An exposed β-sheet poses a mixed chemical problem. Its backbone groups need hydrogen-bond partners to replace water, while its side chains set aromatic and aliphatic surface next to charges. The target here, a Slam-dependent surface lipoprotein from Pasteurellaceae, presented such a site to a 66-residue minibinder.

Target sequence: MAKKPADTWQDDERLHTCCGKYTDVRFGLKESSGPSEKDYFFYNGNPTPNMPTSGTAHYTGHSFIDFDDEVYPEVQTKLNVKKWEDDYIKGTATFDVDFASKKLSGTLHEARIEPISVRATINGNSFNGSATSKDFNTTAELEGKFYGENAKELGGLFFDNKNSWGGTFGASK

Starting binder: MTIQEKAEKIYDEAKKEGYPNVDIAFIIVLALIDFIDDNEDIKSESIVLPNGQDARVYRRDTKPKQ

All structures and outcomes described here were predicted by computation, and none was checked by experiment.

The binder's second strand paired with the target backbone from Glu37 to Gly45, and its second helix lay across the sheet. Each variant was compared with the reference, the best design up to that point, and its replacements were carried forward only if it became the new reference.

## Positions 32, 53 and 63

The first variant combined Leu32 to Ile, Gln53 to Ser and Lys63 to His. Helical Leu32 had no lasting target contact, strand residue Gln53 hydrogen-bonded to target Asn46, and loop residue Lys63 grazed target Glu37. The replacements rendered the binder stickier in prediction, making this the reference. Ser53 kept the hydrogen bond, His63 met target Glu70, and Ile32 remained unengaged. Their individual contributions were not separated.

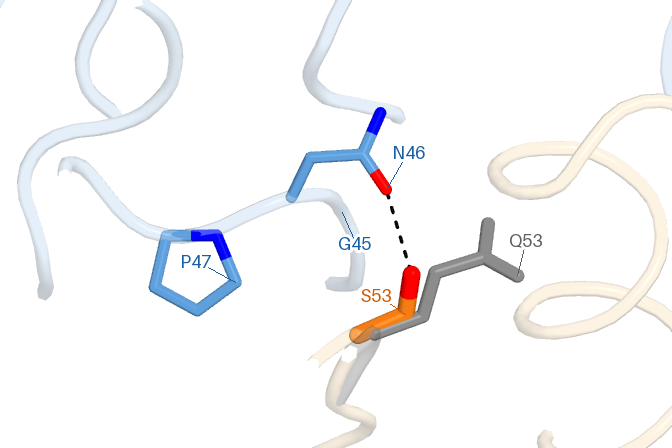
Gln53 to Ser near target Gly45, Asn46 and Pro47, with the old side chain gray, the new one orange and target residues blue. Throughout, dashed lines are the polar contacts of just the one model drawn; the discussion ignores those that don't recur across predictions.

## Positions 62 and 63

Thr62 to Leu and His63 to Phe altered the loop, where Thr62 hydrogen-bonded to target Glu37 and His63 touched target Glu70. Predicted binding was about the same. Leu62 kept the backbone pairing but lost the hydroxyl's hydrogen bond, which was apparently dispensable, and Phe63 rested against target Glu37.

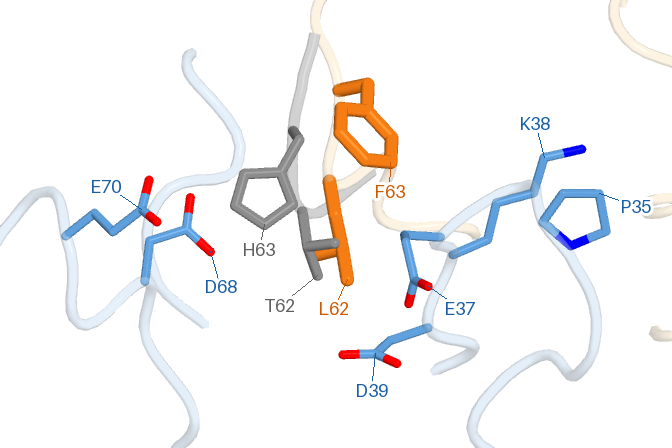
Thr62 to Leu and His63 to Phe beside target Glu37, Asp39 and Glu70.

## Position 54

Asp54 to Glu lengthened a strand side chain that hydrogen-bonded to target Gly45 and Tyr147 and formed a salt bridge with target Lys145. The variant fell far below the reference in computed binding. Glu54 retained the salt bridge and backbone pairing but lost both side-chain hydrogen bonds. Charge alone seemed insufficient, the extra methylene probably displacing the carboxylate.

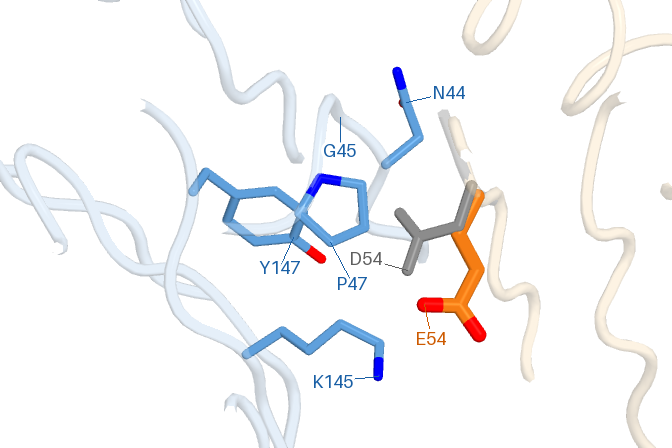
Asp54 to Glu among target Gly45, Lys145 and Tyr147.

## Positions 52 and 63

Gly52 to Pro and His63 to Arg replaced residues that brushed target Pro47 and lay against target Glu70, respectively. With both applied, predicted binding was reduced. Pro52 met target Asn46 and Arg63 formed a salt bridge with target Asp68, but binder Asp54 lost its side-chain bond to target Gly45. Proline may have distorted the start of the strand.

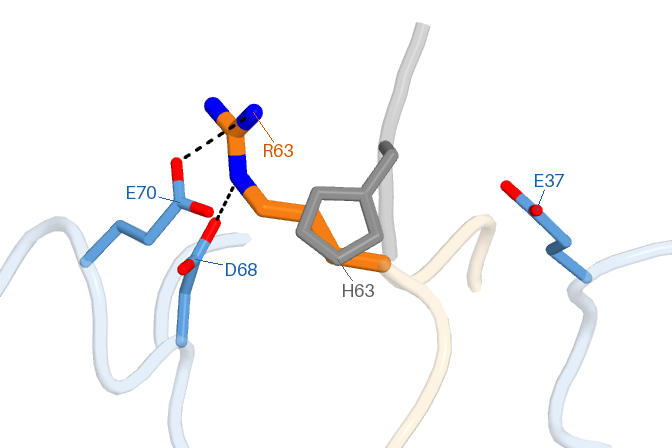
His63 to Arg near target Asp68 and Glu70, with the old binder laid onto the new pose.

## Positions 26, 53 and 58

This variant carried Phe26 to Leu, Ser53 to Asn and Tyr58 to Arg. Helical Phe26 covered target Leu15, Thr17 and Phe42, Ser53 bonded to target Asn46, and strand residue Tyr58 lay on target Leu157 and Phe159. The modelled binder became less sticky. Leu26 lost target Leu15, while Asn53 and Arg58 kept their predecessors' partners. A charge against hydrophobic side chains was one plausible cost.

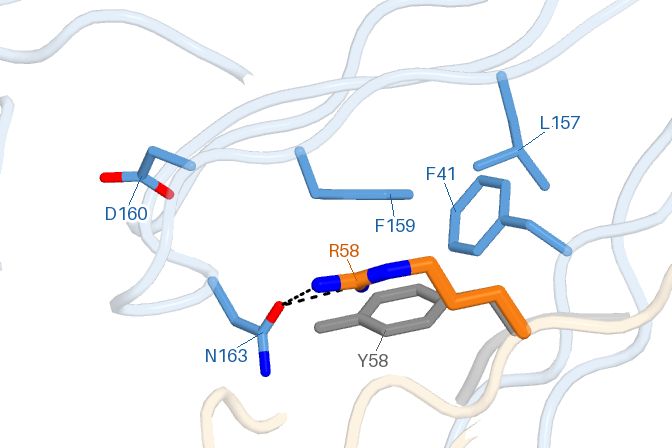
Tyr58 to Arg beside target Leu157, Phe159 and Asn163.

## Positions 23 and 56

Asp23 to Met accompanied Arg56 to Asn. In the reference, helical Asp23 only skimmed target Arg26, while strand residue Arg56 paired with target Tyr43 and formed a salt bridge with target Glu143. The variant was predicted to bind better and became the reference. Met23 reached target Pro5, and Asn56 exchanged the salt bridge for another hydrogen bond to the backbone of target Tyr43. Either could have helped.

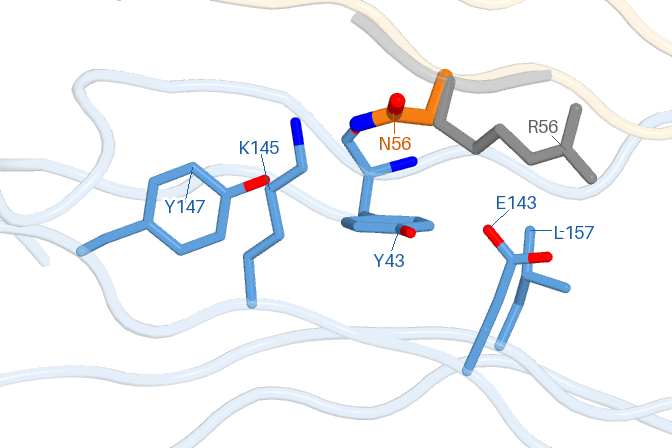
Arg56 to Asn near target Tyr43 and Glu143.

## Position 62, lysine

Thr62 to Lys put a charge where threonine bonded to the backbone of target Glu37. The variant roughly matched the reference in computed binding. Lys62 lost those hydrogen bonds but gained a salt bridge with target Asp39, possibly an even exchange.

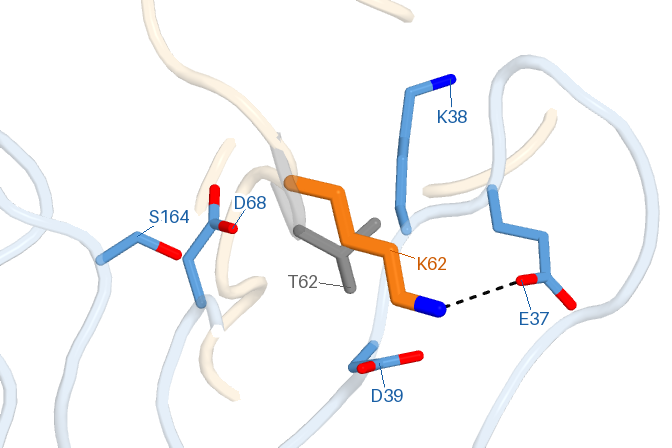
Thr62 to Lys beside target Glu37 and Asp39.

## Position 61

Asp61 to Val replaced a strand residue in only glancing contact with target Glu37, Lys38 and Asn163. Binding was expected to weaken. Val61 remained just as peripheral, so the contacts did not explain the loss.

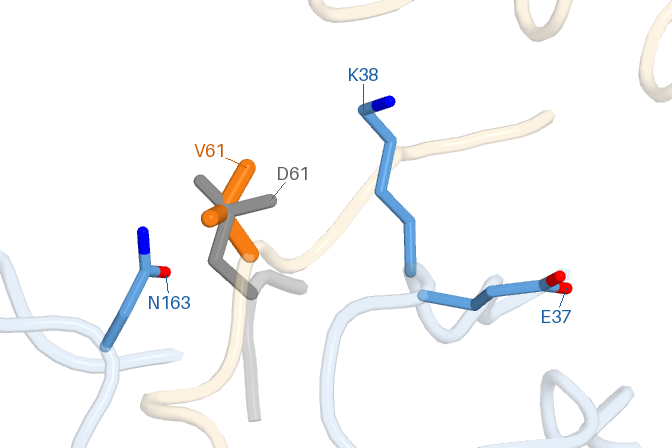
Asp61 to Val near target Glu37, Lys38 and Asn163.

## Positions 30, 58 and 59

Leu30 to Ile, Tyr58 to Arg and Arg59 to Ile came together. Leu30 touched target Leu15, Tyr58 covered target Leu157 and Phe159, and Arg59 lay along target Lys38 and Tyr40. The replacements left the binder far less sticky in prediction. That packing survived, but Arg58 lost tyrosine's hydrogen bond to target Asn163 and paired its charge with target Glu143. Arginine again looked unsuitable here, although it was never tested alone.

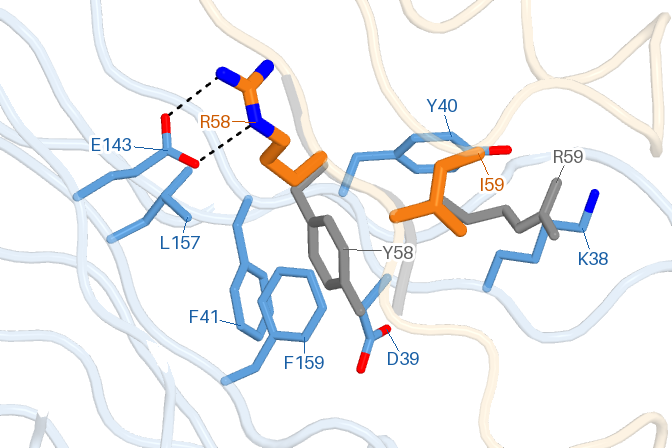
Tyr58 to Arg and Arg59 to Ile with target Tyr40, Glu143, Leu157 and Phe159.

## Positions 60 and 62

Arg60 to His was paired with Thr62 to Val. Strand residue Arg60 formed salt bridges with target Asp39 and Asp66 and bonded to the target backbone at Asn163 and Ser164, while Thr62 held target Glu37. Predicted binding hardly differed. Val62 loosened and the salt bridges vanished, but His60 hydrogen-bonded to the target backbone at Asn163 and Trp165, which may have compensated.

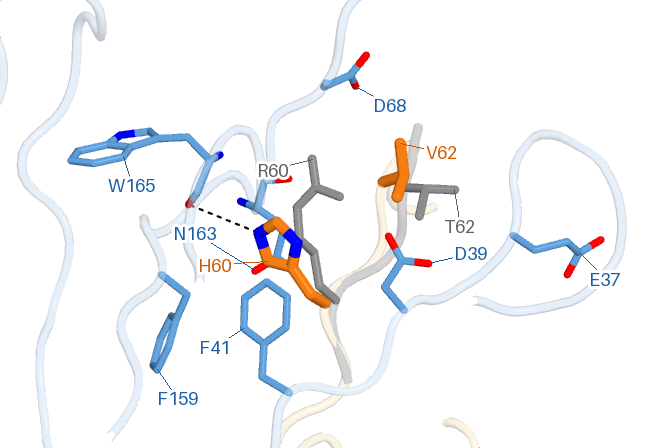
Arg60 to His and Thr62 to Val near target Asp39, Asn163 and Trp165.

## Positions 33, 54 and 59

Ile33 to Val, Asp54 to Asn and Arg59 to Tyr altered two residues touching target Tyr40 and the carboxylate facing target Lys145. The variant greatly underperformed the reference in predicted binding. No reliable bound arrangement emerged, so new contacts could not be assigned. Neutralizing Asp54 was a plausible but unproven cause.

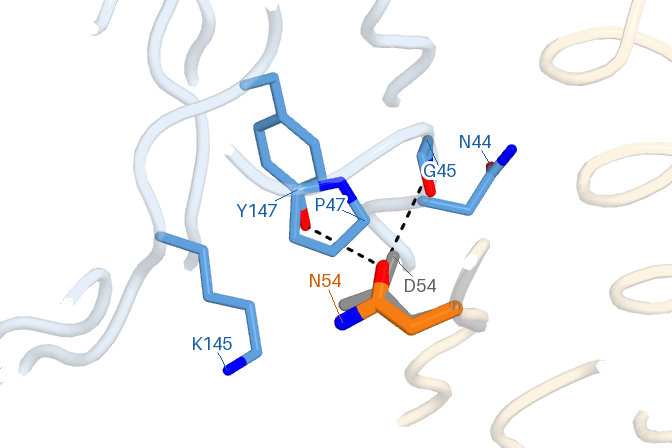
Asp54 to Asn with target Gly45, Lys145 and Tyr147.

## Positions 25 and 29

Ala25 to Asp and Val29 to Ala changed two helix residues resting on target Asn44, with Val29 also touching target Phe42. Computed binding was reduced. Asp25 met target Asn44 without hydrogen-bonding, while Ala29 lost contact with it and binder Val22 lost its backbone bond to it. An unpaired charge and thinner packing could both have contributed.

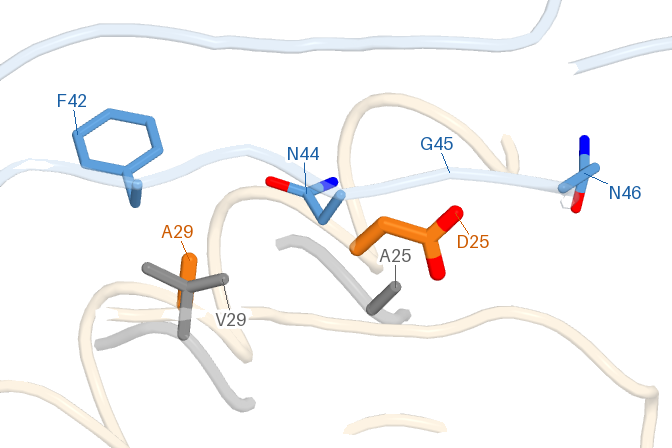
Ala25 to Asp and Val29 to Ala beside target Phe42 and Asn44.

## Positions 27, 33 and 60

This variant joined Ile27 to Val, Ile33 to Tyr and Arg60 to Thr. Ile27 had no regular target partner, Ile33 touched target Lys30 and Tyr40, and Arg60 engaged target Asp39, Asp66, Asn163 and Ser164. The modelled binder became much less sticky. Tyr33 kept its partners, but Thr60 lost the salt bridges and, unlike histidine, made no side-chain bond to the target backbone. That loss may have dominated.

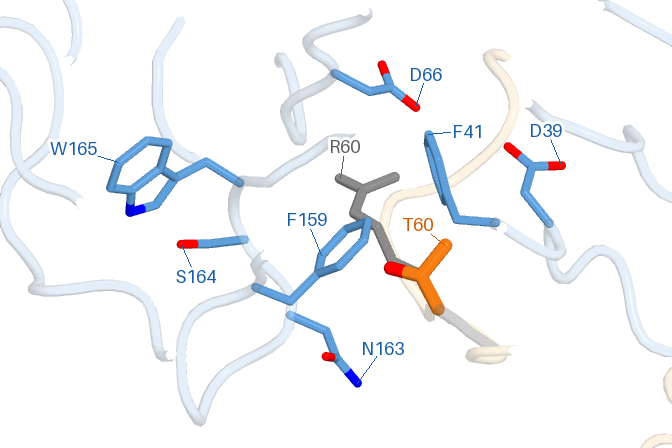
Arg60 to Thr among target Asp39, Asp66, Asn163 and Ser164.

## Position 25

Ala25 to Thr enlarged the small helix side chain lying against target Asn44. This single replacement made predicted binding far better, and the variant became the reference. Thr25 preserved the packing and added a hydrogen bond to that asparagine. A neutral hydroxyl probably satisfied it without the desolvation cost of aspartate.

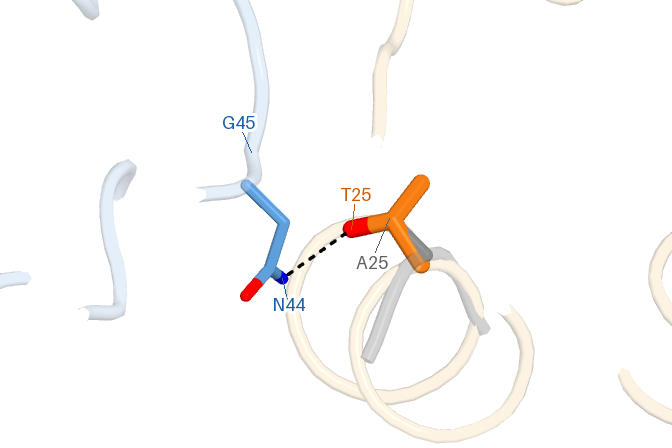
Ala25 to Thr beside target Asn44 and Gly45.

## Position 62, isoleucine

Thr62 to Ile removed the hydroxyl bonded to target Glu37. The variant was about level with the reference in computed binding. Ile62 kept the backbone pairing and lay against target Glu37, Lys38 and Asp39, suggesting that packing could substitute.

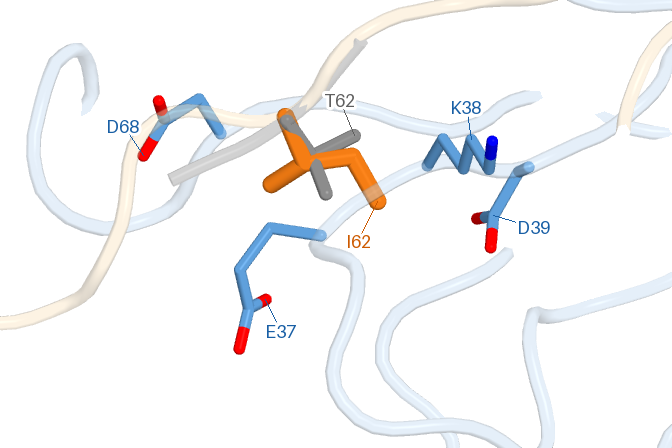
Thr62 to Ile near target Glu37, Lys38 and Asp39.

## Positions 23, 56 and 63

Met23 to Asp, Asn56 to Arg and His63 to Lys restored starting residues. Met23 by now lacked a stable partner, Asn56 bonded to target Tyr43, and His63 touched target Asp68. Predicted binding was essentially maintained. Asp23 and Arg56 formed salt bridges with target Arg26 and Glu143, respectively, and Lys63 made only light contact. The earlier gains may have depended on context, mattering less once Thr25 was present.

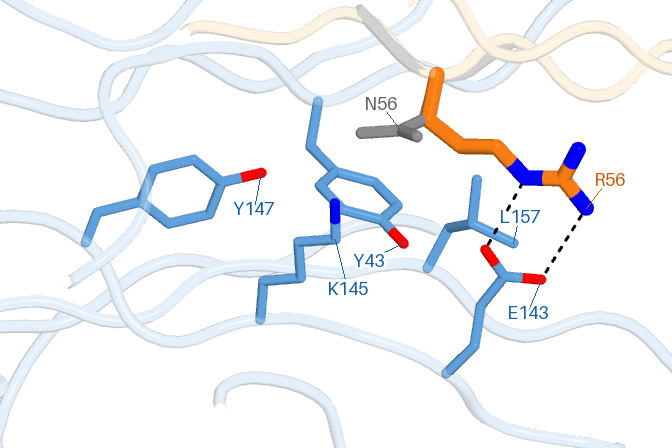
Asn56 to Arg near target Tyr43 and Glu143.

## Position 62, valine

Thr62 to Val substituted a methyl for the hydroxyl bonded to target Glu37. The binder was predicted to be about as sticky as before. Val62 kept the backbone pairing and packed as isoleucine had, again implying a tolerant position.

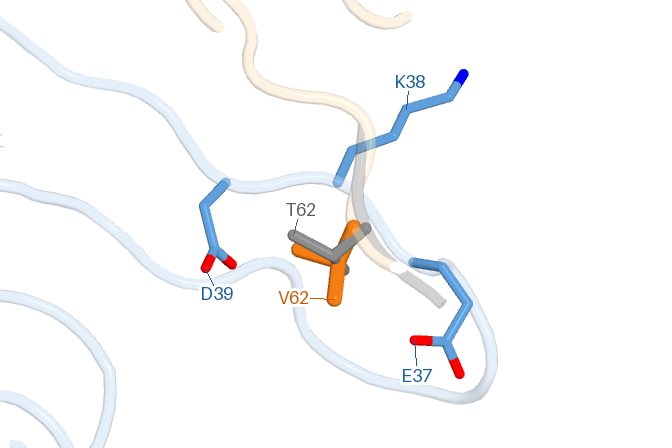
Thr62 to Val beside target Glu37, Lys38 and Asp39.

## Positions 26 and 48

Phe26 to Leu came with Val48 to Ser. Phe26 covered target Leu15, Thr17 and Phe42, and first-strand Val48 grazed target Lys145. The pair made little difference to computed binding. Leu26 lost target Leu15 and Ser48 disengaged, while binder Leu30 and Asn56 gained contacts with target Lys30 and Tyr147, respectively. Leucine thus seemed an unlikely sole cause of the earlier decline involving Arg58.

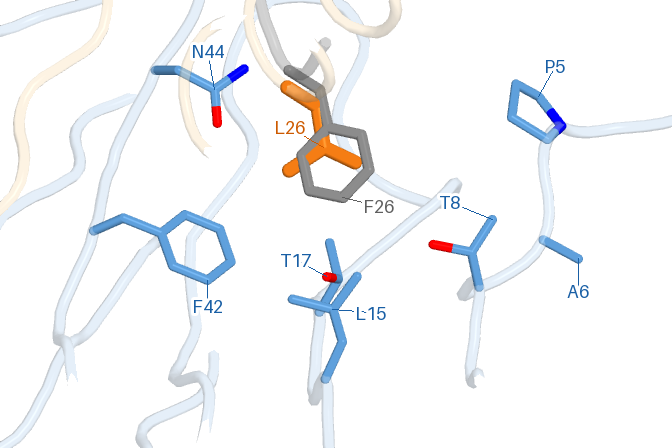
Phe26 to Leu near target Leu15, Thr17 and Phe42.

## Position 26

Phe26 to Trp enlarged the ring over target Leu15, Thr17 and Phe42. The variant approximately matched the reference in predicted binding. Trp26 kept those partners, reached target Lys4 and Pro5, and hydrogen-bonded to target Thr17. Why the added contacts brought no gain was unclear.

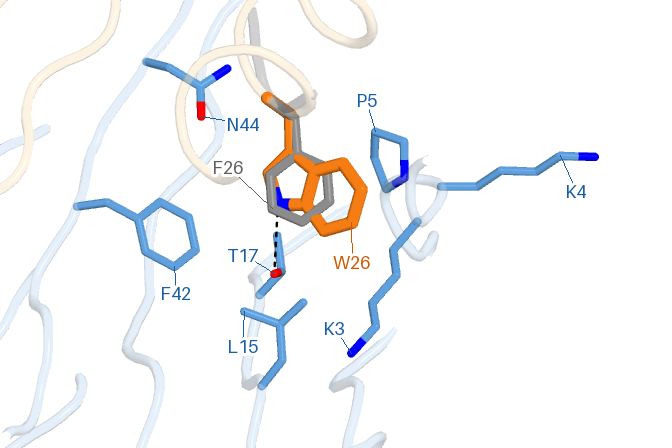
Phe26 to Trp among target Lys4, Pro5, Leu15, Thr17 and Phe42.

## The resulting design

The best design overall was the variant that introduced Ala25 to Thr, and it was predicted to bind far better than the starting binder. It also carried Asp23 to Met, Leu32 to Ile, Gln53 to Ser, Arg56 to Asn and Lys63 to His.

Final binder: MTIQEKAEKIYDEAKKEGYPNVMITFIIVLAIIDFIDDNEDIKSESIVLPNGSDANVYRRDTHPKQ

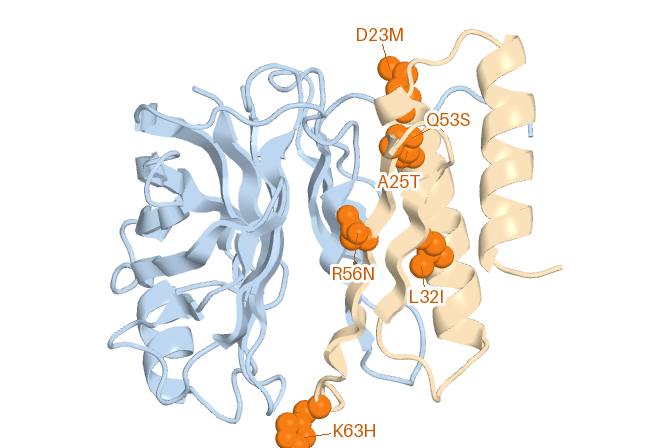
The final complex, with the target pale blue, the binder pale orange and side chains that differ from the start as orange spheres.

The predictions favored a binder strand paired with the target backbone through positions 54, 56, 58 and 60. Position 54 called for aspartate, whose reach suited target Gly45, Lys145 and Tyr147. Tyrosine was preferred at 58, over target Leu157 and Phe159, and position 60 appeared to need a side chain that bonds to the target backbone, as arginine and histidine did.

On the helix, they favored threonine at 25 against target Asn44, a sizeable hydrophobic residue at 26, and retention of Val29 and Ile33 over target Phe42 and Tyr40. Position 62 was permissive, and 56 accepted asparagine or arginine. Glutamate at 54 and valine at 61 were disfavored on their own. Proline at 52, asparagine at 54, arginine at 58, threonine at 60 and aspartate at 25 with alanine at 29 also seemed best avoided, though that evidence came only from combined replacements.